The target is a VOC family protein from Clostridioides mangenotii.

Target sequence: MNLCWITIKVNNLEESLKFYNEVIGLNISERFNTPDGTEFAMLGKNNEAKIELIYNPNHTNVKTSEDMTIGFFVDSQEIALNIMEKNNIKVIRGPISPNPDVSFFFVKDPNGYEIQLVDKK

Starting minibinder sequence: SELEREIRAAQATQRKMTADSQALLDEVRRTGEVNDETMDIAENFVRDHIMARARLKELLGGLETAESARLSESIANIYAELNLRYVAAQQ

Modelled complex:
């Protein structure tokens, strides 16, 4: 079995796209809208696990869970921290370095999901 | 060639997902039943369609074909009707 996608139901597609495409740097592989106002976005390169964002204007209260974390590898923790600061994204835990080969910190996405940003050597 | 095989596979997926979405809508129109399972299935069809569309554009150097655009419009209209019927059924 292989992880294929994670679907996030969102209250504002553009806000989530700003985070996952512009801040995190995931590639927007597709955007798709339907006439009822539903909006889809697929983020990730071909052959990578995807993040799917779905906004439905007829679904009023999208609930989030504080019991899920999504991890992303970063090339440089220092650069990633600067990106969060420039985008006014609060670091909620860390930086933590359990050994010299790894460090990580945590932020929240616009929906309230926990994001772990991992620099691994 | 391998490139030609991948192009045909992506096109086949777009066609199949559009046809399957239409069959789902036809059943909903006939029975009047639309529930959470219906919408899970419809979302699956849209997801597979848009992934195939993205792959096809990549294989064609960013070009979207007239057929891909037509199929995309069709599945979008089908999804919209299913979702509106689903919302109405929740009332």
């Amino acid at each position: 079995m292989n992880l294929c996608w994670i679907t996030i139901k969102v209250n504002n597609l553009e806000e989530s796209l700003k985070f996952y495409n512009e801040v995190i740097g995931l590639n927007i592989s597709e955007r798709f809208n339907t006439p009822d106002g539903t909006e889809f976005a697929m983020l990730g390169k071909n052959n990578e696990a995807k993040i799917e964002l779905i906004y439905n204007p007829n679904h009023t209260n999208v609930k989030t869970s504080e019991d899920m974390t999504i991890g992303f590898f970063v090339d440089s923790q220092e650069i990633a921290l600067n990106i969060m600061e420039k985008n006014n994204i609060k670091v909620i835990r860390g930086p933590i370095s359990p050994n010299p080969d790894v460090s990580f910190f945590f932020v929240k996405d616009p929906n309230g999901y926990e994001i772990q940003l991992v620099d691994k050597k | 060639s391998e490139l030609e095989r991948e192009i045909r596979a992506a096109q086949a997926t777009q066609r199949k997902m559009t046809a399957d979405s239409q069959a789902l809508l036809d059943e909903v129109r006939r029975t009047g039943e639309v529930n959470d399972e219906t919408m899970d299935i419809a979302e699956n069809f849209v997801r597979d369609h848009i992934m195939a569309r993205a792959r096809l554009k990549e294989l064609l150097g960013g070009l979207e074909t007239a057929e891909s655009a037509r199929l995309s419009e069709s599945i979008a209209n089908i999804y919209a009707e299913l979702n509106l019927r689903y919302v109405a059924a929740q009332q």

Every structure and binding effect described here is a computer prediction, not a measurement.

In binder helix 2, E43 forms a salt bridge with target K9 and touches target I54, while I50 lies against target E30, F32 and M42. Binder A76, in helix 3, meets target F32 and T34. What happens with E43D, I50W and A76N together?

The variant ranks far worse than the start, and its binding mode cannot be placed reliably. A shorter acid may fall short of K9, and the larger side chains may crowd F32, but these effects cannot be separated here.

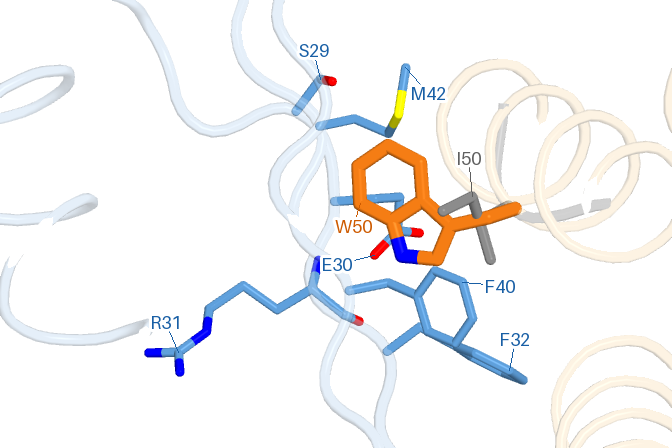
I50W overlaid on the starting pose, with the old side chain in gray, the new one in orange and target residues, including E30, F32 and M42, in blue. Throughout, dashed lines are the polar contacts of just the one model drawn; the text follows the consensus of the predictions, so the two can differ.

Neither E37 nor D48 in binder helix 2 keeps up a contact with the target. What do E37L and D48F do?

They are predicted to be advantageous, and this variant becomes the current lead. Binder L37 stays out of contact, but F48 now rests against target W5, and binder I50 reaches target F40. Covering the tryptophan with an aromatic ring is the likeliest benefit, although D48F is not tested alone.

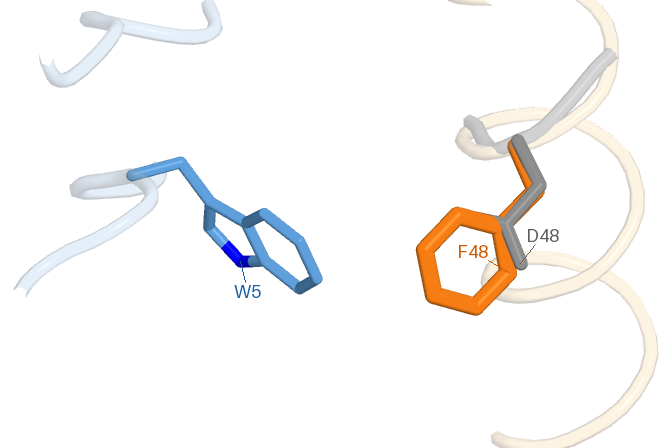
D48F beside target W5.

On binder helix 2, N44 grazes target W5, and V46 sits against target F32 and F40. How does a variant with N44V and V46W fare?

It is computed to be strongly unfavorable, with no dependable model of the complex. Tryptophan may be too large for the space valine fills beside the phenylalanines, though N44V could contribute.

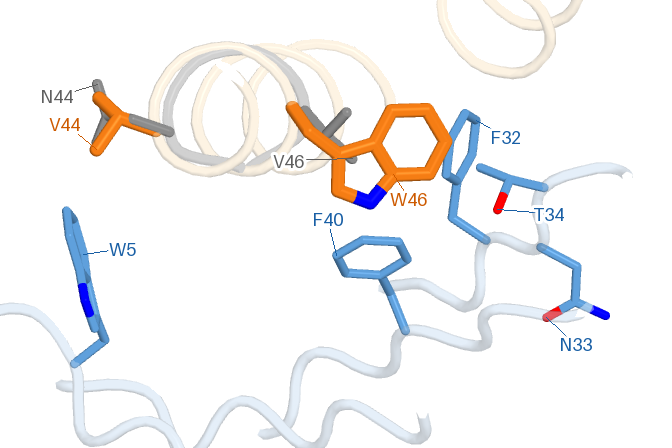
V46W and N44V overlaid on the earlier pose, near target W5, F32 and F40.

Binder R55, late in helix 2, leans on the target loop residue N46. What is the effect of R55V?

The mutation is expected to help and joins the current lead. Valine still touches N46, which gains a hydrogen bond to the backbone of binder A54. Contacts seen in the starting design also return, between that backbone and target E30 and between binder R53 and target F32. A compact side chain may let the helix settle closer to the loop.

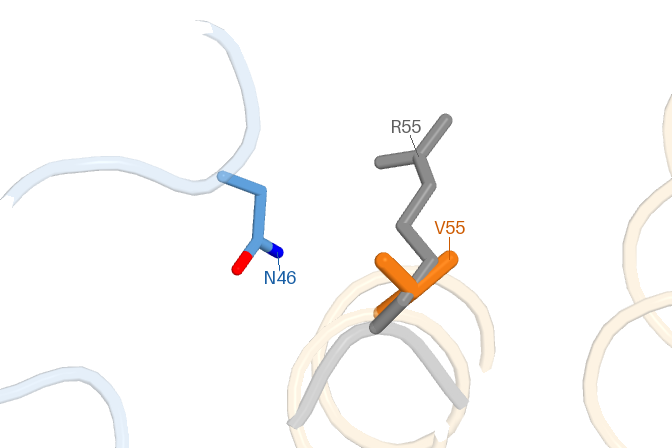
R55V beside target N46.

Binder I50 lies mid-helix against target E30, F32 and M42. What does I50W do on its own?

It is predicted to be severely damaging, leaving no trustworthy binding mode. The likely reason is that isoleucine fits closely against these target strands, with no room for a broad, rigid indole ring.

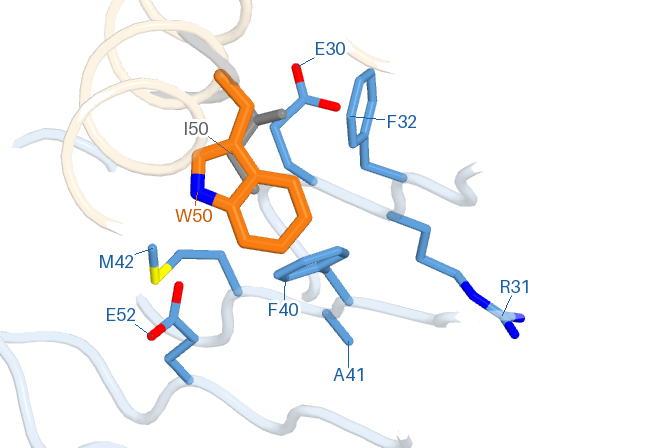
I50W among target E30, F32, F40 and M42.

A helical turn away, binder R53 shares target E30 and F32 with I50, forming a salt bridge with E30 and a hydrogen bond to the backbone of target R31. What follows from combining I50M with R53P?

This variant ranks far worse. Binder M50 trades target M42 for F40, and P53 only brushes E30. Binder H49 picks up F32, but binder M51 loses M42 and A54 loses E30. Proline removes the charge pair and probably distorts the helix, so methionine cannot be judged separately.

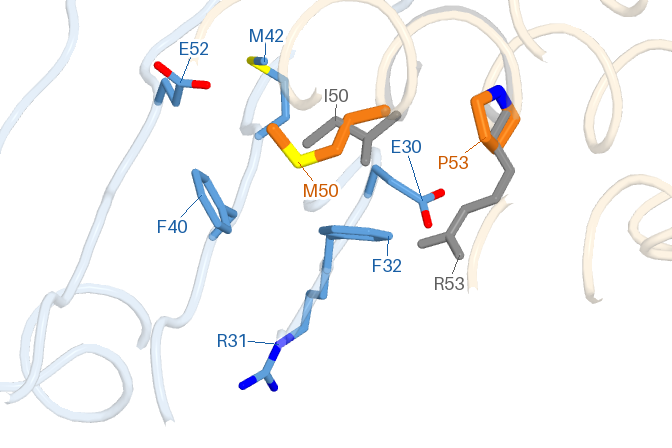
I50M and R53P near target E30, R31, F32 and M42.

Binder A54 in helix 2 nestles against target S29 and E30, and its backbone hydrogen-bonds to target E30 and N46. How does the design respond to A54T?

The change is computed to be highly unfavorable. Threonine retains only the S29 contact, binder V55 leaves N46, and binder I50 shifts from target M42 to F40. A branched side chain seems to wedge the helix away where alanine allows a close approach.

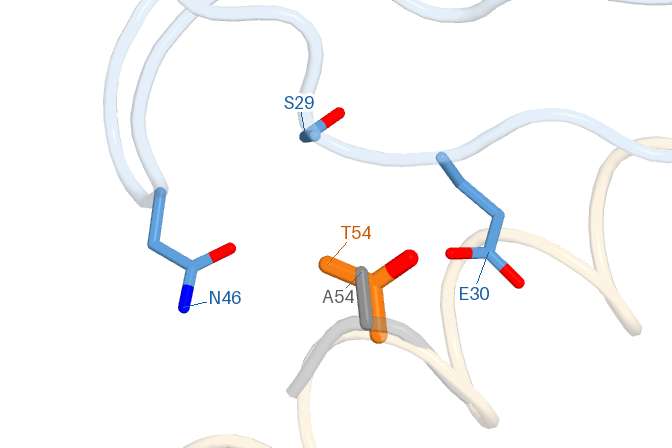
A54T beside target S29, E30 and N46.

Binder R47 in helix 2 lies on target W5 and pairs with target E52. Binder R53 pairs with target E30, and I75 in binder helix 3 touches target F32. What comes of R47F, R53E and I75W?

Together they are expected to hurt badly, and the complex is too uncertain to read contacts from. Removing both arginines plausibly costs their salt bridges, while the new glutamate could repel E30 and the tryptophan could crowd F32.

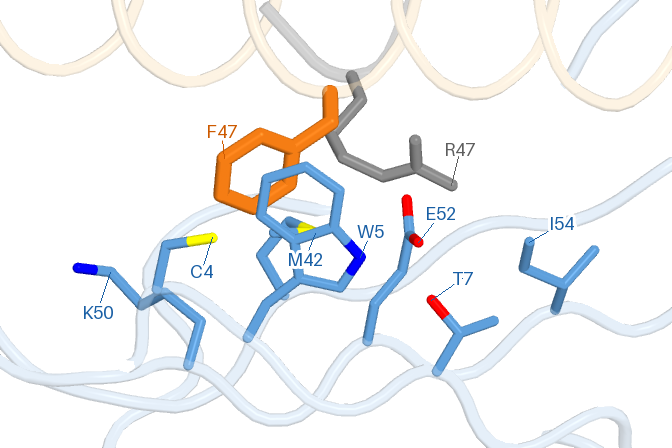
R47F near target W5, M42 and E52.

Binder E43 and R47 form salt bridges with target K9 and E52, respectively. What happens with E43Q and R47L?

The pair ranks far worse than the current lead. Binder Q43 still touches target I54, and L47 contacts target W5, M42 and E52, but both salt bridges are gone. Nonpolar contact apparently cannot replace charge pairing here, though it is unclear which bridge matters more.

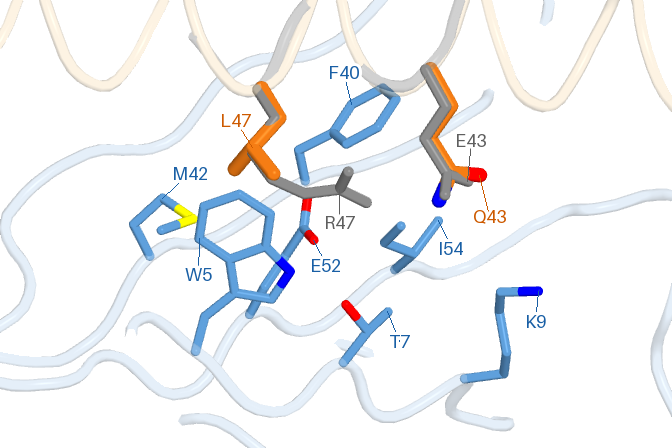
R47L and E43Q near target W5, K9, E52 and I54.

In binder helix 3, A80 rests on the target loop at P35 and D36. What does A80S change?

It is predicted to be tolerated, ranking about the same, and is not carried forward. Serine keeps those contacts and adds a hydrogen bond to the D36 backbone. That bond may merely repay the cost of taking the hydroxyl out of water.

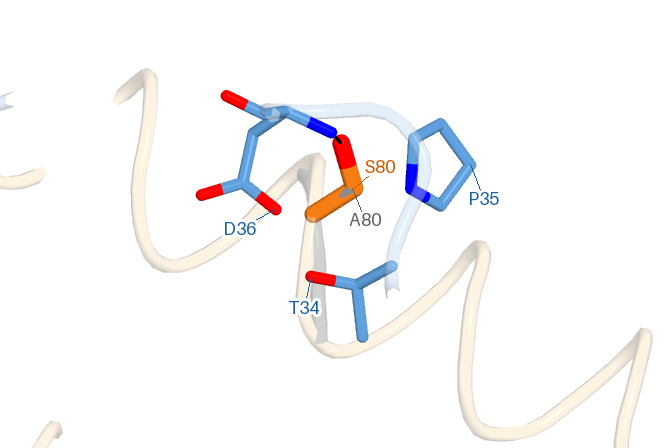
A80S beside target T34, P35 and D36.

A turn earlier, binder A76 meets target F32 and T34. How does A76S compare with the current lead?

It ranks worse. Serine touches the same residues, but the backbone hydrogen bond from binder A54 to target E30 disappears. A hydroxyl may be poorly suited to the spot beside the phenylalanine ring, nudging the binder out of position.

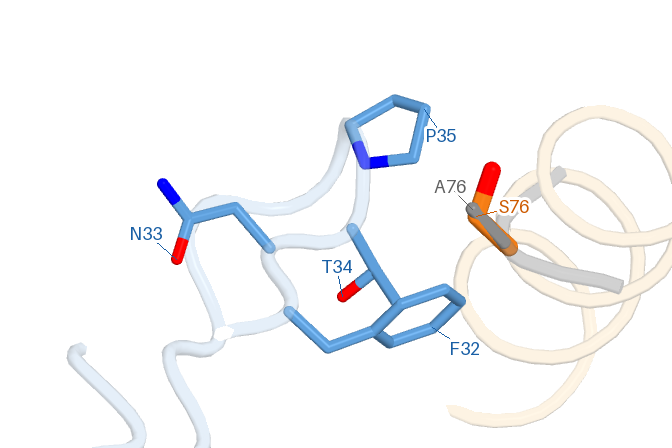
A76S beside target F32 and T34.

Along binder helix 2, V46 touches target F32 and F40, A54 engages target S29, E30 and N46, and V55 also meets N46. What results from V46L, A54K and V55Y?

The combination is predicted to be very damaging. Binder L46 keeps its partners and K54 bonds to the S29 backbone, but the backbone bonds of position 54 vanish and Y55 has no lasting contact. The salt bridge from binder K57 to target E30 also breaks, among other rearrangements. As with A54T, bulk at position 54 may displace the helix, though the other mutations could share responsibility.

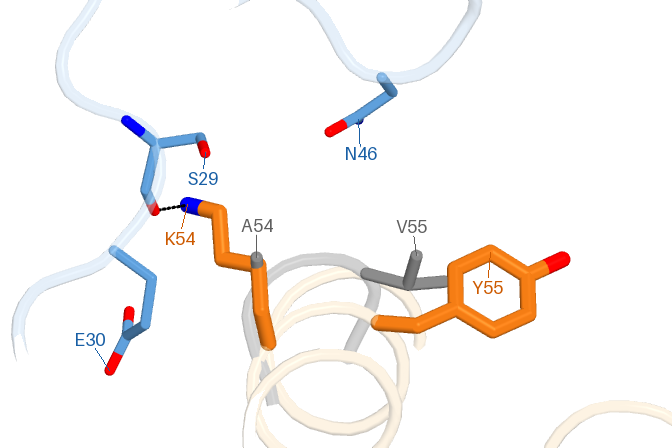
A54K and V55Y near target S29, E30 and N46.

Binder I7 in helix 1 and H49 in helix 2 have no persistent target partners, while L84 in helix 3 touches target D36. How do I7R, H49F and L84N fare?

They are computed to be favorable, and all three enter the current lead. Binder R7 and F49 form no stable contacts, N84 only skims D36, and binder N83 loses its hydrogen bond to target T38. The contacts do not explain the gain, and no single mutation can be credited.

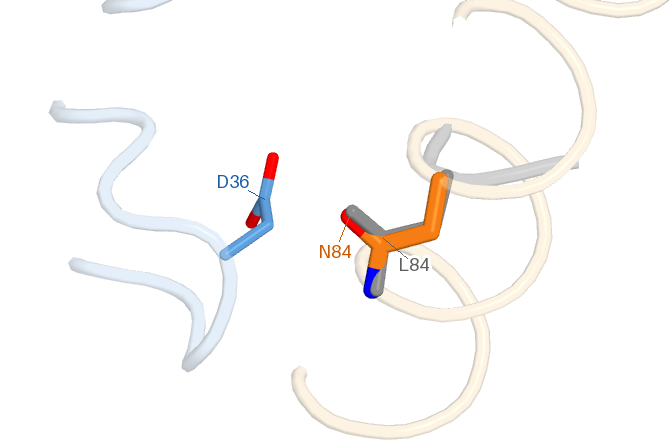
L84N beside target D36.

Binder T18 in helix 1 makes no regular contact with the target. What is the effect of T18V?

The mutation is predicted to be neutral, so the current lead stays. Valine finds no target partner either, which probably explains why this similarly sized replacement matters so little.

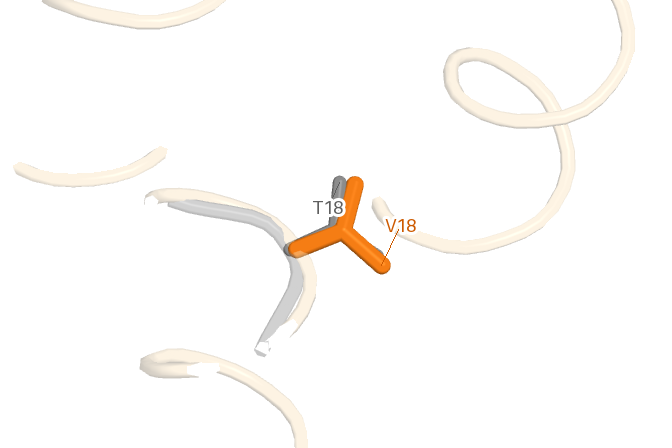
T18V, with no target residue near enough to draw.

Near the end of binder helix 2, E58 now hydrogen-bonds to target N46. What does the charge reversal E58K do?

It is expected to hurt. Lysine hardly reaches N46, and the backbone of binder A54 loses its bond to that residue too. Glutamate can accept a hydrogen bond from an asparagine amide whereas lysine cannot, which may loosen the hold on this loop.

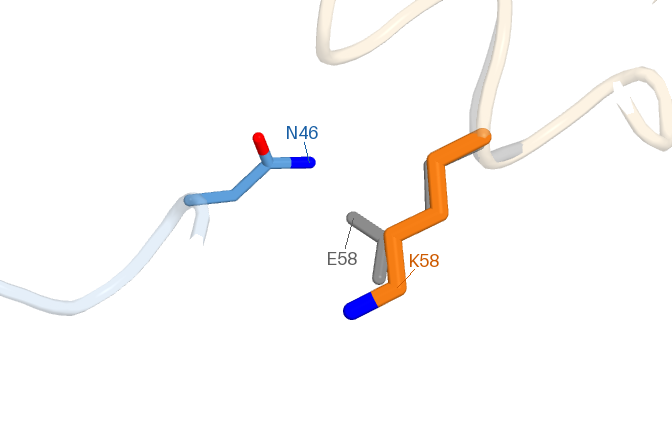
E58K beside target N46.

Binder S21 in helix 1 lacks a consistent target contact, binder V55 touches target N46, and binder A80 lies on target P35 and D36. What happens with S21A, V55R and A80G?

The variant ranks worse. Binder A21 stays out of contact and G80 only grazes the loop, although binder N83 now leans on D36. Binder R55 touches N46, but the hydrogen bonds to N46 from binder A54 and E58 are lost. Restoring arginine probably undoes the earlier gain, and glycine may also weaken helix 3.

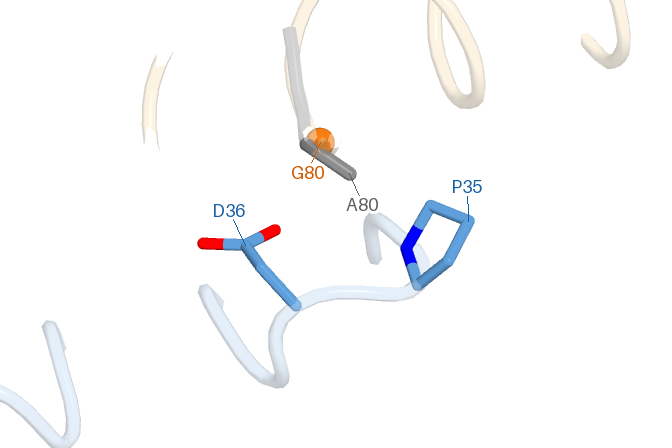
A80G beside target P35 and D36.

Binder I50 still sits on target E30, F32 and M42, while N77 in binder helix 3 lightly touches target P35. How do I50H and N77V affect the design?

They are computed to be strongly unfavorable, and no reliable binding arrangement emerges. A polar ring probably suits this largely nonpolar site poorly, in keeping with a need for isoleucine's shape and character, but a role for N77V cannot be excluded.

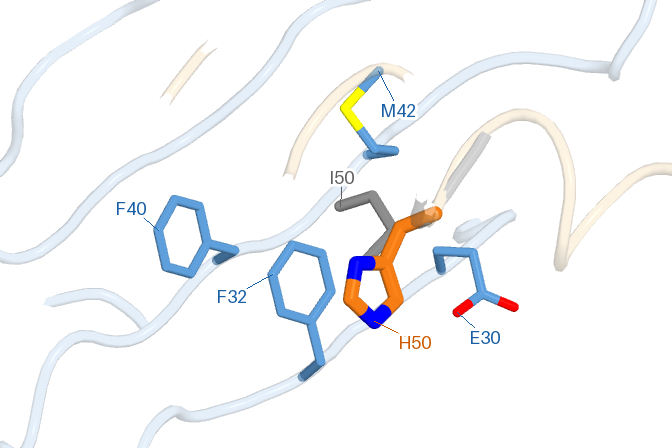
I50H among target E30, F32, F40 and M42.

Along binder helix 3, A76 meets target F32 and T34, A80 meets target P35 and D36, and N84 just reaches D36. What do A76S, A80Y and N84H do together?

The variant ranks far worse, and its placement on the target is uncertain. A76S is already unfavorable alone in an earlier lead, and tyrosine may add a clash with the loop where alanine or serine fits. The part played by N84H is unknown.

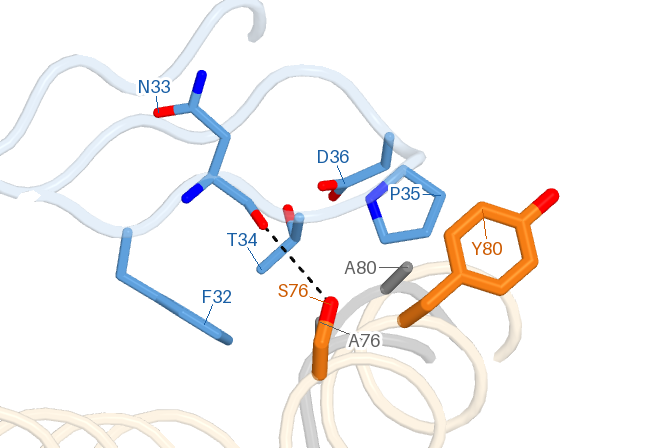
A76S and A80Y near target F32, T34, P35 and D36.

The best design overall carries I7R, E37L, D48F, H49F, R55V and L84N. It ranks far better than the start, and its interface is predicted with confidence.

Final sequence: SELERERRAAQATQRKMTADSQALLDEVRRTGEVNDLTMDIAENFVRFFIMARAVLKELLGGLETAESARLSESIANIYAELNNRYVAAQQ

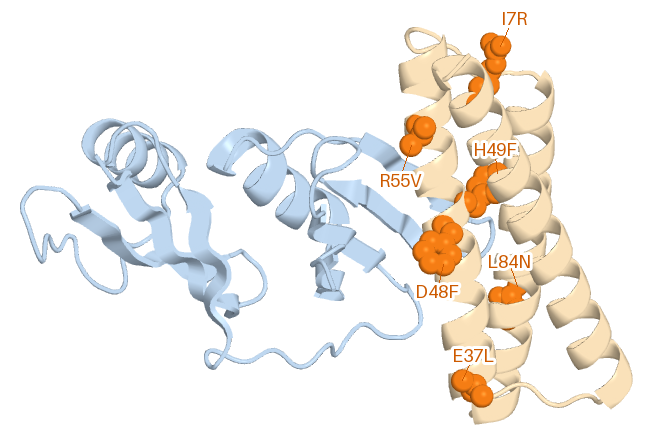
The whole final complex, with the target in pale blue, the binder in pale orange and side chains that differ from the start as orange spheres.

The predictions favor a binder whose helix 2 lays moderately sized nonpolar side chains, V46, I50 and M51, over target F32, F40, M42 and W5, with an aromatic F48 probably adding to the cover of W5. Complementary charges border this patch, with binder E43 facing target K9, binder R47 facing target E52, and binder R53 and K57 facing target E30. Near target N46, the preferred binder residues are a tiny A54, a compact V55 and a hydrogen-bond acceptor at 58. On helix 3, binder I75 and Y79 extend the contact with the target's phenylalanines, alanine is favored at 76, and either alanine or serine serves at 80.

Single mutations argue against tryptophan at binder position 50, threonine at 54, lysine at 58 and serine at 76. With less certainty about each cause, the combined variants also argue against removing the salt bridges, putting proline in helix 2, or placing large rings at positions 46 and 80.